# An antibody Fv against Chryseobacterium Immunity protein 35

The binder covers a face of β-strands and adjoining loops on Immunity protein 35 from Chryseobacterium. Small and hydrophobic residues form a patch under heavy CDR-H2, while a stretch bearing arginine, lysine and histidine meets CDR-H3 and the light chain.

Target sequence: MNYTQKEILEKAKIILKDLQAKYYNEKNIKGASFEKEKSIHGNENKKLPCWTVLINEPVFNSSIFLYISDEDAEPIYIRSKHKTSEIIKNSDGTYIRK

Starting Fv: VH: EVQLVQSGAEVKKPGASVKVSCKASGYTSDIYSIHWVRQAPGQGLEWIGGIILMFNYPVYRRKFQGRVTMTADTSTSTVYMELSSLRSEDTAVYYCARGSEDSSVFVWGQGTLVTVSS VL: DVQVTQSPSSLSASVGDRVTITCRSSQSTQSDFGKLSISWYLHKPGKAPQLLIYENSNRASGVPDRFSGSGSGTDFTLTISSLQPEDFATYYCMQDGFSPLTFGQGTKVEIK

Modelled complex:
């Protein structure tokens, strides 16, 4: 475990500000949980140490999950009801859905 | 294969509380939730709420807010639903159901009959 | 809350008939953060509900090919292409996307 929960939650705020824009509210970030060997969506043979961040999505009033690698504190993908999106960093340093 | 086994039938008086258990058996490595759905006699299915097990994080239908408590014991893979201030219209079969990480694709327990009568 | 309404409330059919049940939701908001989808359940008295279709059109494991789901937006359909004696049951749609999760009122299918 290379990062603390506090560090991951602070990183999640940065990522979610980019992804949610005007809908961003840090009170919707409910917690983070660590898994030593998380299987990656879309590549089930790859496992890595990973944080799952729980977020309440205010439009659907539903749970979404942000996955952050413990190797570098960078996001991998976000899962919401019936939709999974890979997250990448643009050339200007902002996070976007791929 | 995941199986859900619920506690046995309960008979309660109005004003009492009931606590129903739901134990998951079988292997799973995925994040999942346990949901509670009831069916009163002659009625359809009614979602009460659910709990995300990894976070012990419940979400309740507004109608039940203040009367329902859902908790999880991840060490025993058991979820509990407690419904307080019971009335006769709470008489129903109460089901727990497992949802998956990306959908509420339900695999159901066998049901628990709760009867509220004076 | 998002409501779902099934039609018809009941029907009678013979073995071998094609049966269609519809489910209509009161809204279908979709965004980068989620979308509404419909699942279908079979429920017989004294038994737990059984998943048939999830995410509008995906057949659950072990469910016979005669069951299919379709639809998008607010209008969704469960089809049983050739009704069998074991298909006598009440069928429920459920919207999955918005909290609270909501079920249709059910469609009772009676076999002659």
């Amino acid at each position: 475990m290379n990062y603390t929960q506090k560090e991951i939650l602070e990183k999640a705020k940065i990522i979610l500000k980019d992804l949610q824009a005007k809908y961003y509210n840090e009170k919707n970030i409910k917690g983070a949980s660590f898994e030593k060997e998380k299987s990656i969506h879309g590549n089930e043979n790859k496992k890595l140490p990973c944080w799952t961040v729980l977020i309440n999505e205010p439009v659907f009033n539903s749970s979404i999950f942000l996955y952050i690698s413990d190797e570098d504190a960078e996001p991998i993908y976000i899962r919401s009801k019936h939709k999974t999106s890979e997250i990448i960093k643009n050339s200007d340093g902002t996070y976007i859905r791929k | 294969e995941v199986q859900l086994v619920q506690s046995g039938a309960e008979v309660k008086k109005p004003g009492a509380s009931v606590k129903v258990s739901c134990k998951a058996s079988g292997y799973t490595s995925d994040i999942y939730s346990i949901h509670w759905v009831r069916q009163a006699p002659g009625q359809g299915l009614e979602w009460i709420g659910g709990i995300i097990l990894m976070f012990n994080y419940p979400v309740y239908r507004r109608k039940f807010q203040g009367r329902v408590t859902m908790t999880a014991d991840t060490s025993t893979s058991t979820v509990y639903m407690e419904l307080s201030s019971l009335r006769s219209e709470d008489t129903a079969v109460y089901y727990c159901a497992r949802g998956s990480e990306d959908s509420s694709v339900f695999v159901w327990g066998q049901g628990t009959l709760v009867t509220v009568s004076s | 809350d998002v409501q779902v309404t099934q039609s018809p409330s009941s029907l009678s059919a013979s073995v071998g008939d094609r049966v269609t049940i519809t489910c209509r939701s009161s809204q279908s908001t979709q965004s980068d953060f989620g979308k509404l989808s419909i699942s279908w359940y079979l429920h017989k008295p004294g038994k737990a509900p059984q998943l048939l279709i999830y995410e509008n059109s995906n057949r659950a494991s072990g469910v016979p090919d005669r069951f299919s789901g379709s639809g998008s937006g607010t209008d969704f359909t469960l089809t049983i292409s050739s009704l069998q004696p074991e298909d006598f049951a009440t069928y429920y749609c459920m919207q999955d996307g918005f909290s609270p999760l909501t079920f249709g009122q059910g469609t009772k299918v009676e076999i002659k």

Everything said here about structure and binding comes from computational prediction, not measurement. Numbering is sequential along each chain and follows no antibody scheme. Binder residues are labelled heavy or light, and unlabelled residues belong to the target. Each variant is built on the running best, initially the starting Fv.

## The strand face and the basic stretch

In heavy I52W + heavy Y57V + light D32Q, the original isoleucine rests on target Phe65 and the tyrosine on Lys30 and Leu54, while the aspartate pairs with Lys83 and contacts Arg97. The variant is predicted to underperform the running best by far. No reliable pose emerges; crowding by tryptophan and valine's shorter reach are possible causes.

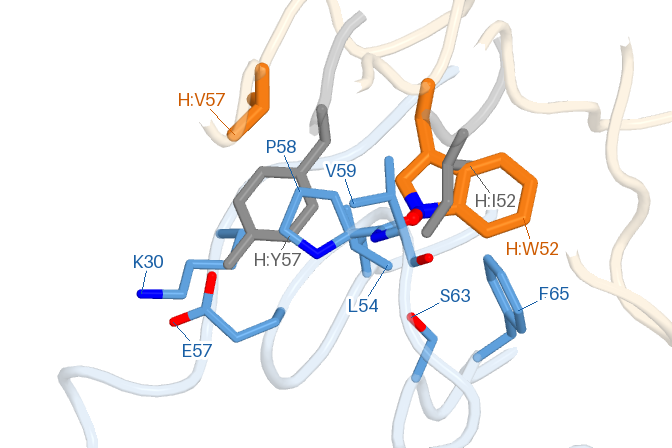
Heavy I52W + heavy Y57V near target Lys30, Leu54 and Phe65, with old side chains gray, new ones orange and target residues blue. Here and below, any dashes link polar atoms that lie close in one sampled model; the discussion ignores those that don't recur across predictions.

Heavy F55H + heavy E101Q + light D96Q changes a phenylalanine covering target Gly31, Ala32, Ser33, Thr52, Leu54 and Phe65, a glutamate bonding to Lys38, Arg79 and Tyr67, and an aspartate hydrogen-bonded to His82. I read this as a large loss for predicted binding. The binder's placement is uncertain, perhaps because a more polar ring and the loss of negative charge weaken separate regions at once.

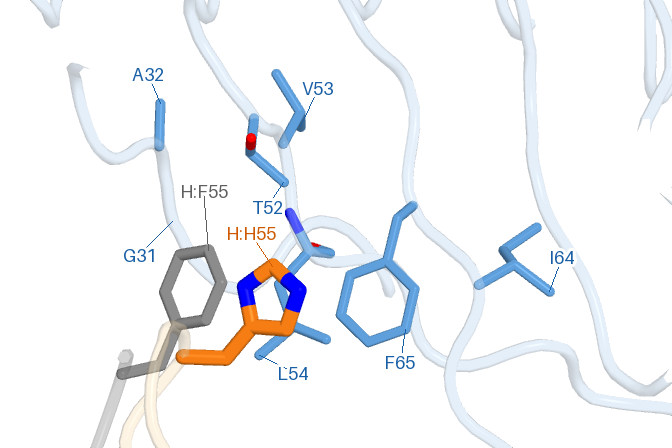
Heavy F55H laid onto the earlier pose, near target Gly31, Leu54 and Phe65.

Heavy S104I + light D32G + light G97N replaces a serine hydrogen-bonded to target Lys81, the aspartate paired with Lys83, and a glycine grazing Phe60, Ser62, Lys81 and His82. The computed effect on binding is strongly negative. There is no dependable pose, though removing polar partners from the lysines could contribute.

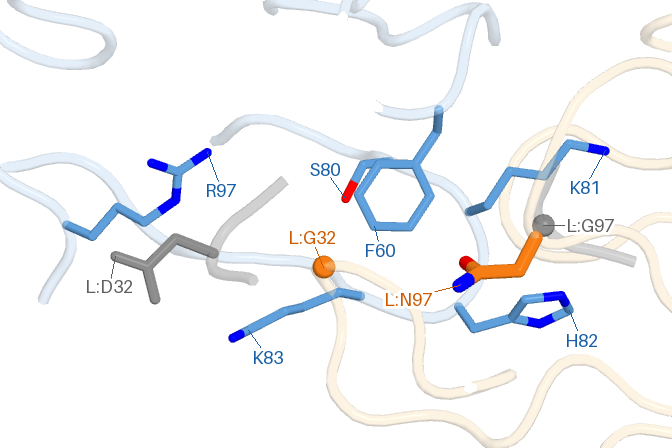
Light D32G + light G97N overlaid on the earlier pose, near target Phe60, Lys81, Lys83 and Arg97.

Heavy S104D + light S31N + light S37G alters serines that hydrogen-bond to target Lys81, Lys83 (through backbone) and His82, respectively. When it is modelled, the complex is stabilized, and this variant becomes the running best.

Heavy Asp104 forms a salt bridge with Lys81, and light Asn31 keeps the backbone bond while adding contact with Phe60. Light Gly37 only brushes His82, and light Asp32 loses its bridge to Lys83. Giving Lys81 a charged partner plausibly outweighs these losses, although no mutation is isolated.

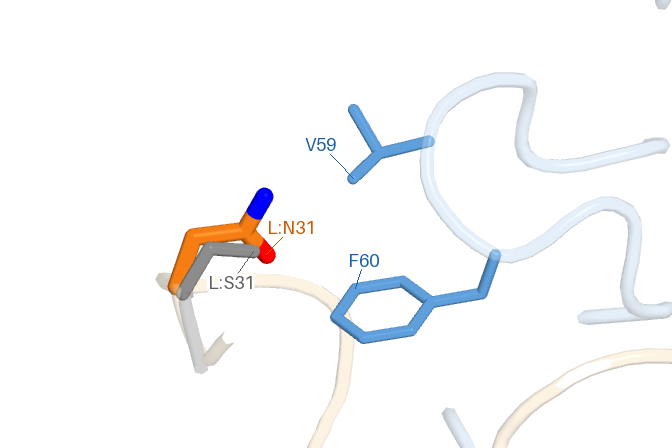
Light S31N beside target Val59 and Phe60.

Heavy E101L + heavy F106D + light G37S changes the glutamate contacting target Lys38, Phe65, Tyr67 and Arg79, a phenylalanine without steady target contact, and the glycine beside His82. Predicted affinity is far lower than for the running best. No convincing pose results. Lost salt bridges may matter, or the new aspartate may unsettle the base of CDR-H3.

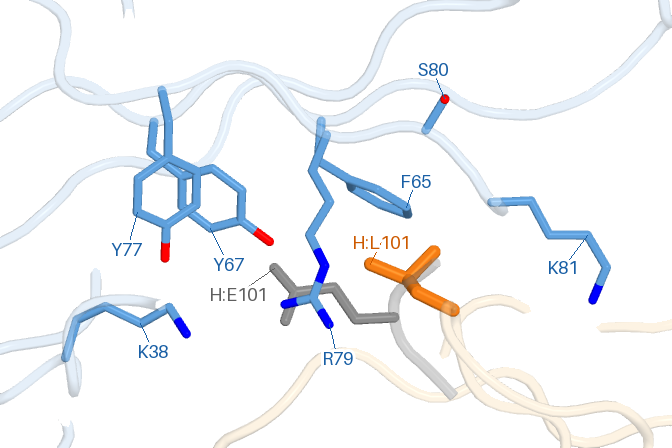
Heavy E101L near target Lys38, Phe65, Tyr67 and Arg79.

## The aromatic contacts and the light-chain loops

In heavy I52Y + light F33T + light E55N, the original isoleucine touches target Leu54 and Phe65, and the glutamate bonds to His82. The phenylalanine nestles among Leu19, Gln20, Glu57, Ile64 and Ile78. The modelled binder falls far short of the running best. Its position is unresolved, but threonine is probably too small to cover the ring's broad footprint.

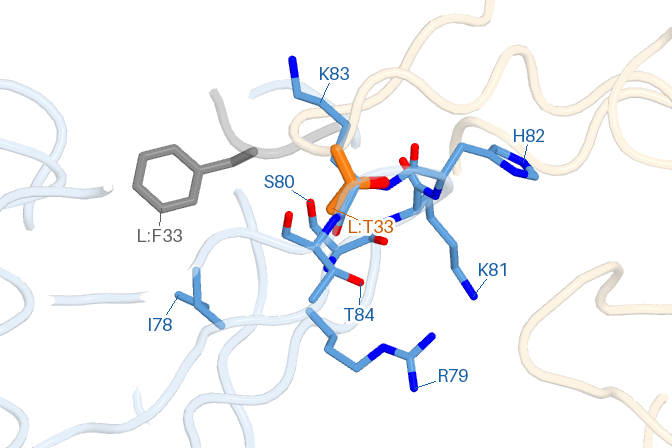
Light F33T placed on the earlier pose, near target Ile78, Ser80 and Lys83.

Heavy F55Y + light Q30Y + light D96E affects the ring on the strand face, a glutamine skimming target Phe60, and the aspartate bonded to His82. As I see it, predicted binding suffers a major loss. No pose is trustworthy. The added hydroxyl and longer acid are chemically modest changes, but closely fitted sites may lack room for them.

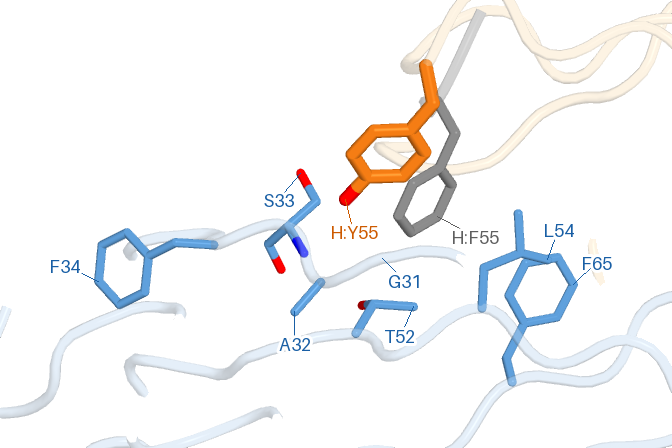
Heavy F55Y laid onto the earlier pose, near target Ala32, Ser33 and Thr52.

Light D32Q + light D96Y + light S99L replaces the aspartate now paired with target Arg97, the aspartate at His82, and a serine that touches Asn61 and shares a backbone bond with Phe60. The predicted effect on binding is sharply negative. The model finds no settled arrangement; exchanging acids for larger neutral groups may suit this basic region poorly.

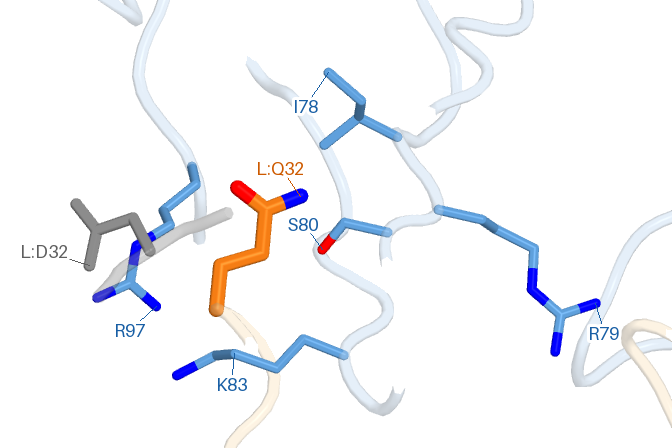
Light D32Q overlaid on the earlier pose, near target Lys83 and Arg97.

Heavy F55L + light D96N + light G97P changes the strand-facing ring, the aspartate at target His82, and the adjacent glycine that grazes Phe60 and Lys81. In the model, the complex is greatly destabilized. Without a reliable pose the cause stays open: leucine lacks the flat aromatic surface, asparagine lacks the charge, and proline restricts the backbone.

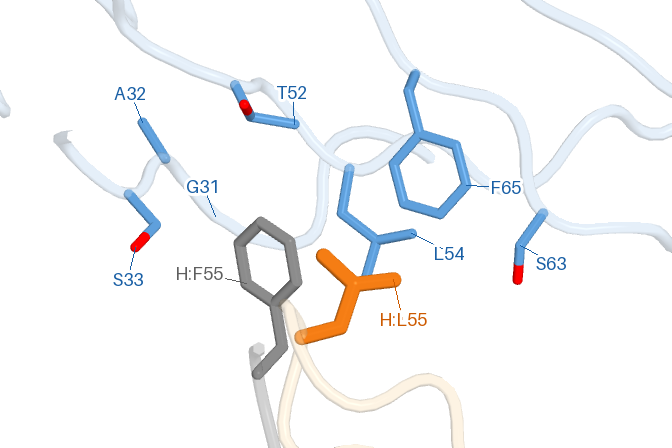
Heavy F55L placed on the earlier pose, near target Thr52, Leu54 and Phe65.

Heavy F55Y + light N31L + light G34D alters the same ring, the asparagine contacting target Phe60 and Lys83, and a glycine lightly touching Phe60, Ser80, Lys81 and Lys83. Computed affinity falls far below that of the running best, with no clear placement. Another loss involving heavy Tyr55 casts suspicion on its hydroxyl, though the accompanying mutations could be responsible each time.

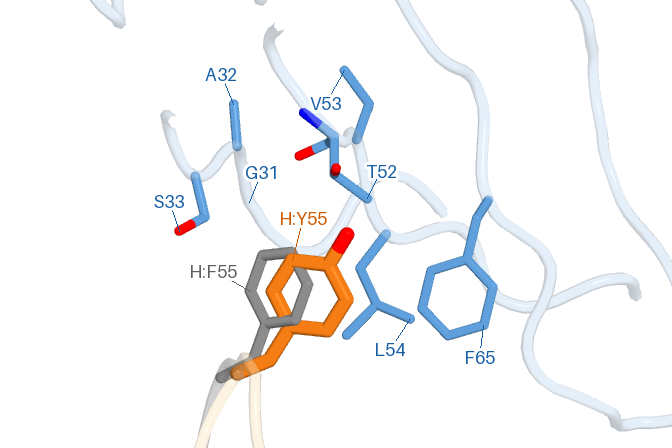
Heavy F55Y overlaid on the earlier pose, beside target Gly31, Ser33 and Leu54.

Heavy Y57Q + heavy E101Q + light S99T replaces the tyrosine against target Lys30 and Leu54, the glutamate bridging Lys38 and Arg79, and the serine at Phe60 and Asn61. The expected effect on binding is heavily negative. No firm pose is available. The glutamines may give up aromatic packing and charge pairing without supplying anything in return.

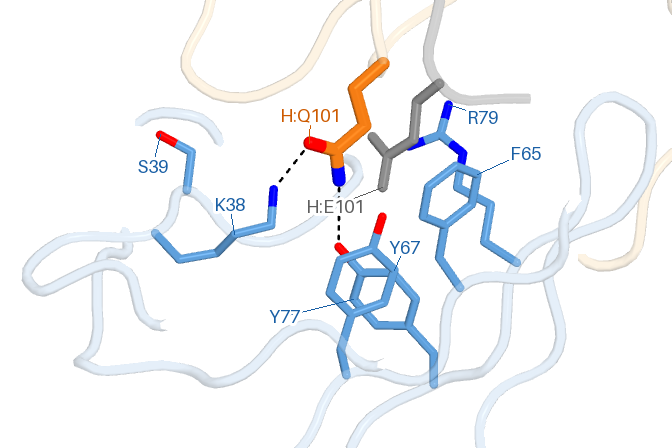
Heavy E101Q near target Lys38, Tyr67 and Arg79.

## CDR-H3 along target Arg79 to His82

In heavy Y32F + heavy D102P + light D32Q, the original tyrosine has no steady target contact. The heavy aspartate pairs with target Arg79 and shares a backbone bond with His82, while the light aspartate pairs with Arg97. The binder is predicted to underperform the running best by a wide margin.

Heavy Pro102 still touches Arg79 but loses both bonds, consistent with proline having neither a charge nor a backbone NH. Light Gln32 merely grazes Ile64, and heavy Phe32 stays out of steady contact. Light Phe33 also leaves Leu19, and light Asp96 loses a hydrogen bond to His82. The lost polar contacts probably explain much of the decline.

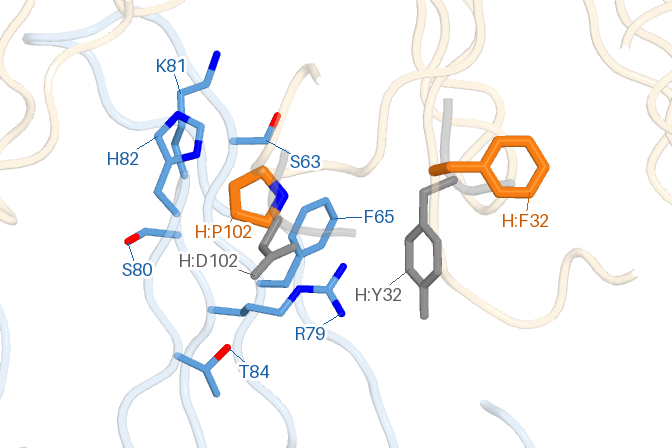
Heavy D102P + heavy Y32F with target Phe65, Arg79 and His82.

Heavy M54K + heavy E101L + light P100R replaces a methionine lying on target Ser33, Glu35 and Thr52, the glutamate bridging Lys38 and Arg79, and a proline without steady contact. Predicted affinity is higher, and all these mutations carry forward in the new running best.

Heavy Lys54 pairs with Glu35, and light Arg100 rests on Asn61. Heavy Leu101 lies against Phe65, Arg79 and Ser80 and makes a backbone bond with His82. Heavy Asp30 gains a salt bridge to Arg79, and heavy Ser100 and heavy Ser103 gain backbone bonds to Lys81. In exchange, heavy Asp102 and light Glu55 lose hydrogen bonds to His82, and light Asp32 loses packing against Arg97.

The interface appears to resettle, with heavy Asp30 taking over some of the glutamate's role. The same leucine belongs to the much poorer variant containing heavy F106D, so its value likely depends on the accompanying mutations.

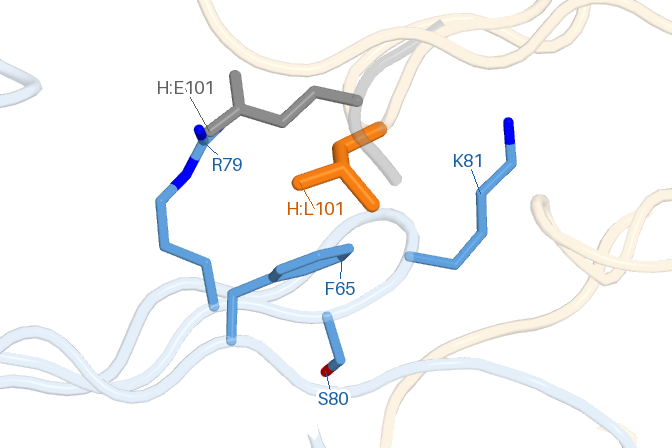
Heavy E101L near target Phe65, Arg79 and Ser80, with the old binder laid onto the new pose.

## CDR-L1 beside target Phe60

Heavy P58T + heavy G99S + light G34V changes two heavy residues without steady target contact and the light glycine skimming Phe60, Ser80, Lys81 and Lys83. I read it as roughly a non-event for predicted binding, and the running best stays.

Heavy Ser99 bonds to Lys81, light Val34 meets Glu57 and Phe60, and light Asn31 bonds to Glu57; heavy Thr58 makes no lasting contact. Heavy Leu101 trades packing on Ser80 for Lys81 and gains a backbone bond to Arg79, while heavy Ile52 loses packing on Phe65. Gains and losses may cancel.

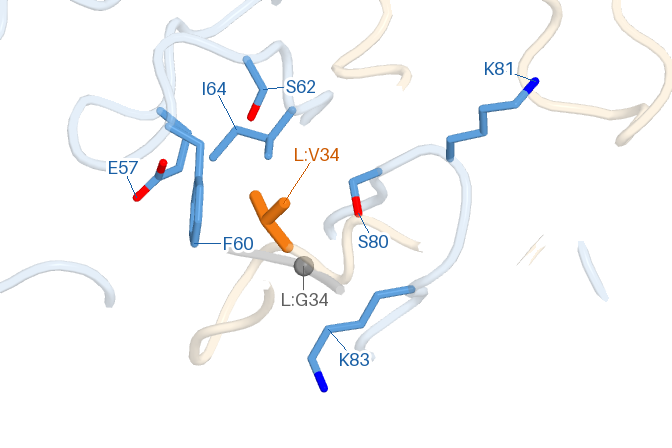
Light G34V near target Glu57, Phe60 and Lys81.

Heavy L53P + light G34V + light G37S changes that same glycine beside target Phe60, along with a leucine and another glycine that currently lack steady target contact. The modelled complex is stabilized, making this the running best.

Light Val34 again meets Glu57 and Phe60, and light Asn31 again bonds to Glu57. Light Val2 and light Gln27 now reach Val59. Heavy Pro53 has no steady contact, and the restored light Ser37 only brushes His82. Broader coverage of the hydrophobic loop may help, but light G34V also occurs in the neutral variant, and direct contacts do not explain what its companions contribute.

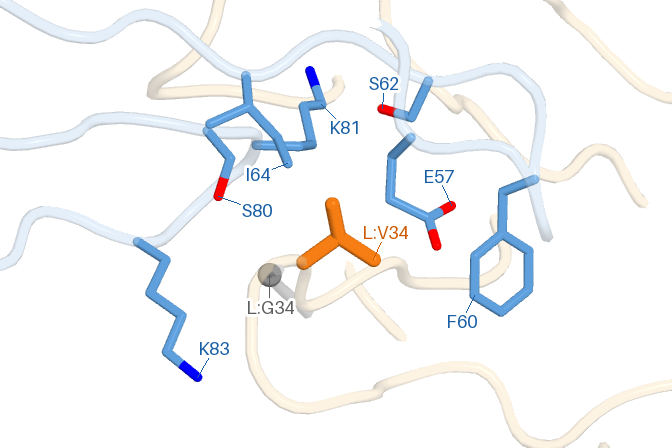
Light G34V with target Glu57, Phe60 and Ile64.

## The heavy loops around target Glu35 and Arg79

Heavy D30W + heavy I52N + heavy K54L replaces an aspartate that bonds to target Lys38, Arg79 and Tyr67 but sits near the like-charged Glu35. The original isoleucine grazes Leu54, Ser63 and Phe65, and the lysine pairs with Glu35. The computed effect on binding is strongly negative.

Heavy Trp30 finds no steady contact, heavy Asn52 skims Phe65, and heavy Leu54 keeps only Ser33. Light Lys35 loses its backbone bond to Lys81. The missing salt bridges likely outweigh both the relieved repulsion and new light-chain packing on Ser62 and Ser63.

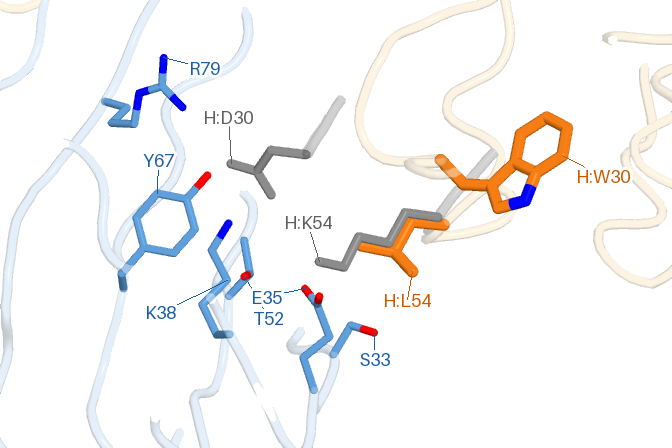
Heavy K54L + heavy D30W near target Glu35, Lys38 and Arg79.

Heavy L101F + heavy D102Y + light F98Y changes the leucine against target Phe65, Arg79 and Ser80, the aspartate paired with Arg79, and a phenylalanine on Phe65. Predicted affinity is far lower than for the running best.

All the new rings touch the target, but heavy Phe101 lacks the leucine's backbone bond to His82, and heavy Tyr102 lies on Arg79 without a salt bridge. Light Tyr98 stays on Phe65, while packing elsewhere on Glu35, Val59 and His82 is lost. Added bulk seems a poor substitute for well-placed polar bonds.

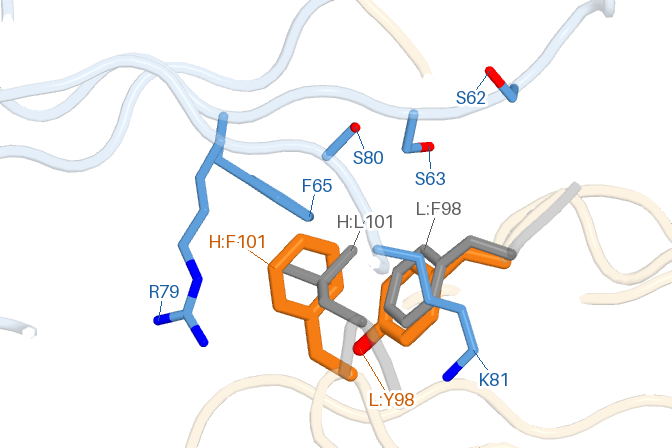
Heavy L101F + light F98Y near target Phe65, Arg79 and Lys81.

## The whole interface

The best design carries heavy L53P + M54K + E101L + S104D and light S31N + G34V + P100R. It is predicted to bind far better than the start, with a confidently modelled interface.

Final Fv: VH: EVQLVQSGAEVKKPGASVKVSCKASGYTSDIYSIHWVRQAPGQGLEWIGGIIPKFNYPVYRRKFQGRVTMTADTSTSTVYMELSSLRSEDTAVYYCARGSLDSDVFVWGQGTLVTVSS VL: DVQVTQSPSSLSASVGDRVTITCRSSQSTQNDFVKLSISWYLHKPGKAPQLLIYENSNRASGVPDRFSGSGSGTDFTLTISSLQPEDFATYYCMQDGFSRLTFGQGTKVEIK

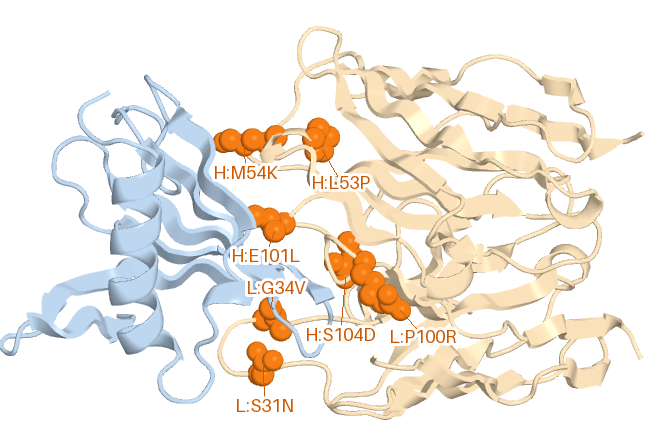
The final complex, with the target pale blue, the binder pale orange and side chains differing from the start as orange spheres.

The predictions favor matched charges around hydrophobic contacts, though every mutation is judged in combination. Acids suit heavy 30 and heavy 102, facing target Arg79, and heavy 104 and light 96, facing Lys81. Lysine at heavy 54 complements Glu35. Leucine fits heavy 101 when nearby acids serve the basic residues and backbone bonds hold CDR-H3 along Lys81 and His82.

They also favor aromatic rings at heavy Phe55 and heavy Tyr57 on the strand face, light Phe33 against Leu19, Ile64 and Ile78, and light Phe98 on Phe65. Compact, nonpolar light Val34 and hydrogen-bonding light Asn31 suit the region around Glu57 and Phe60.

The models argue against combinations that replace those rings, remove salt bridges without compensation, put proline at heavy 102, or crowd heavy 52 and CDR-H3 with large aromatics.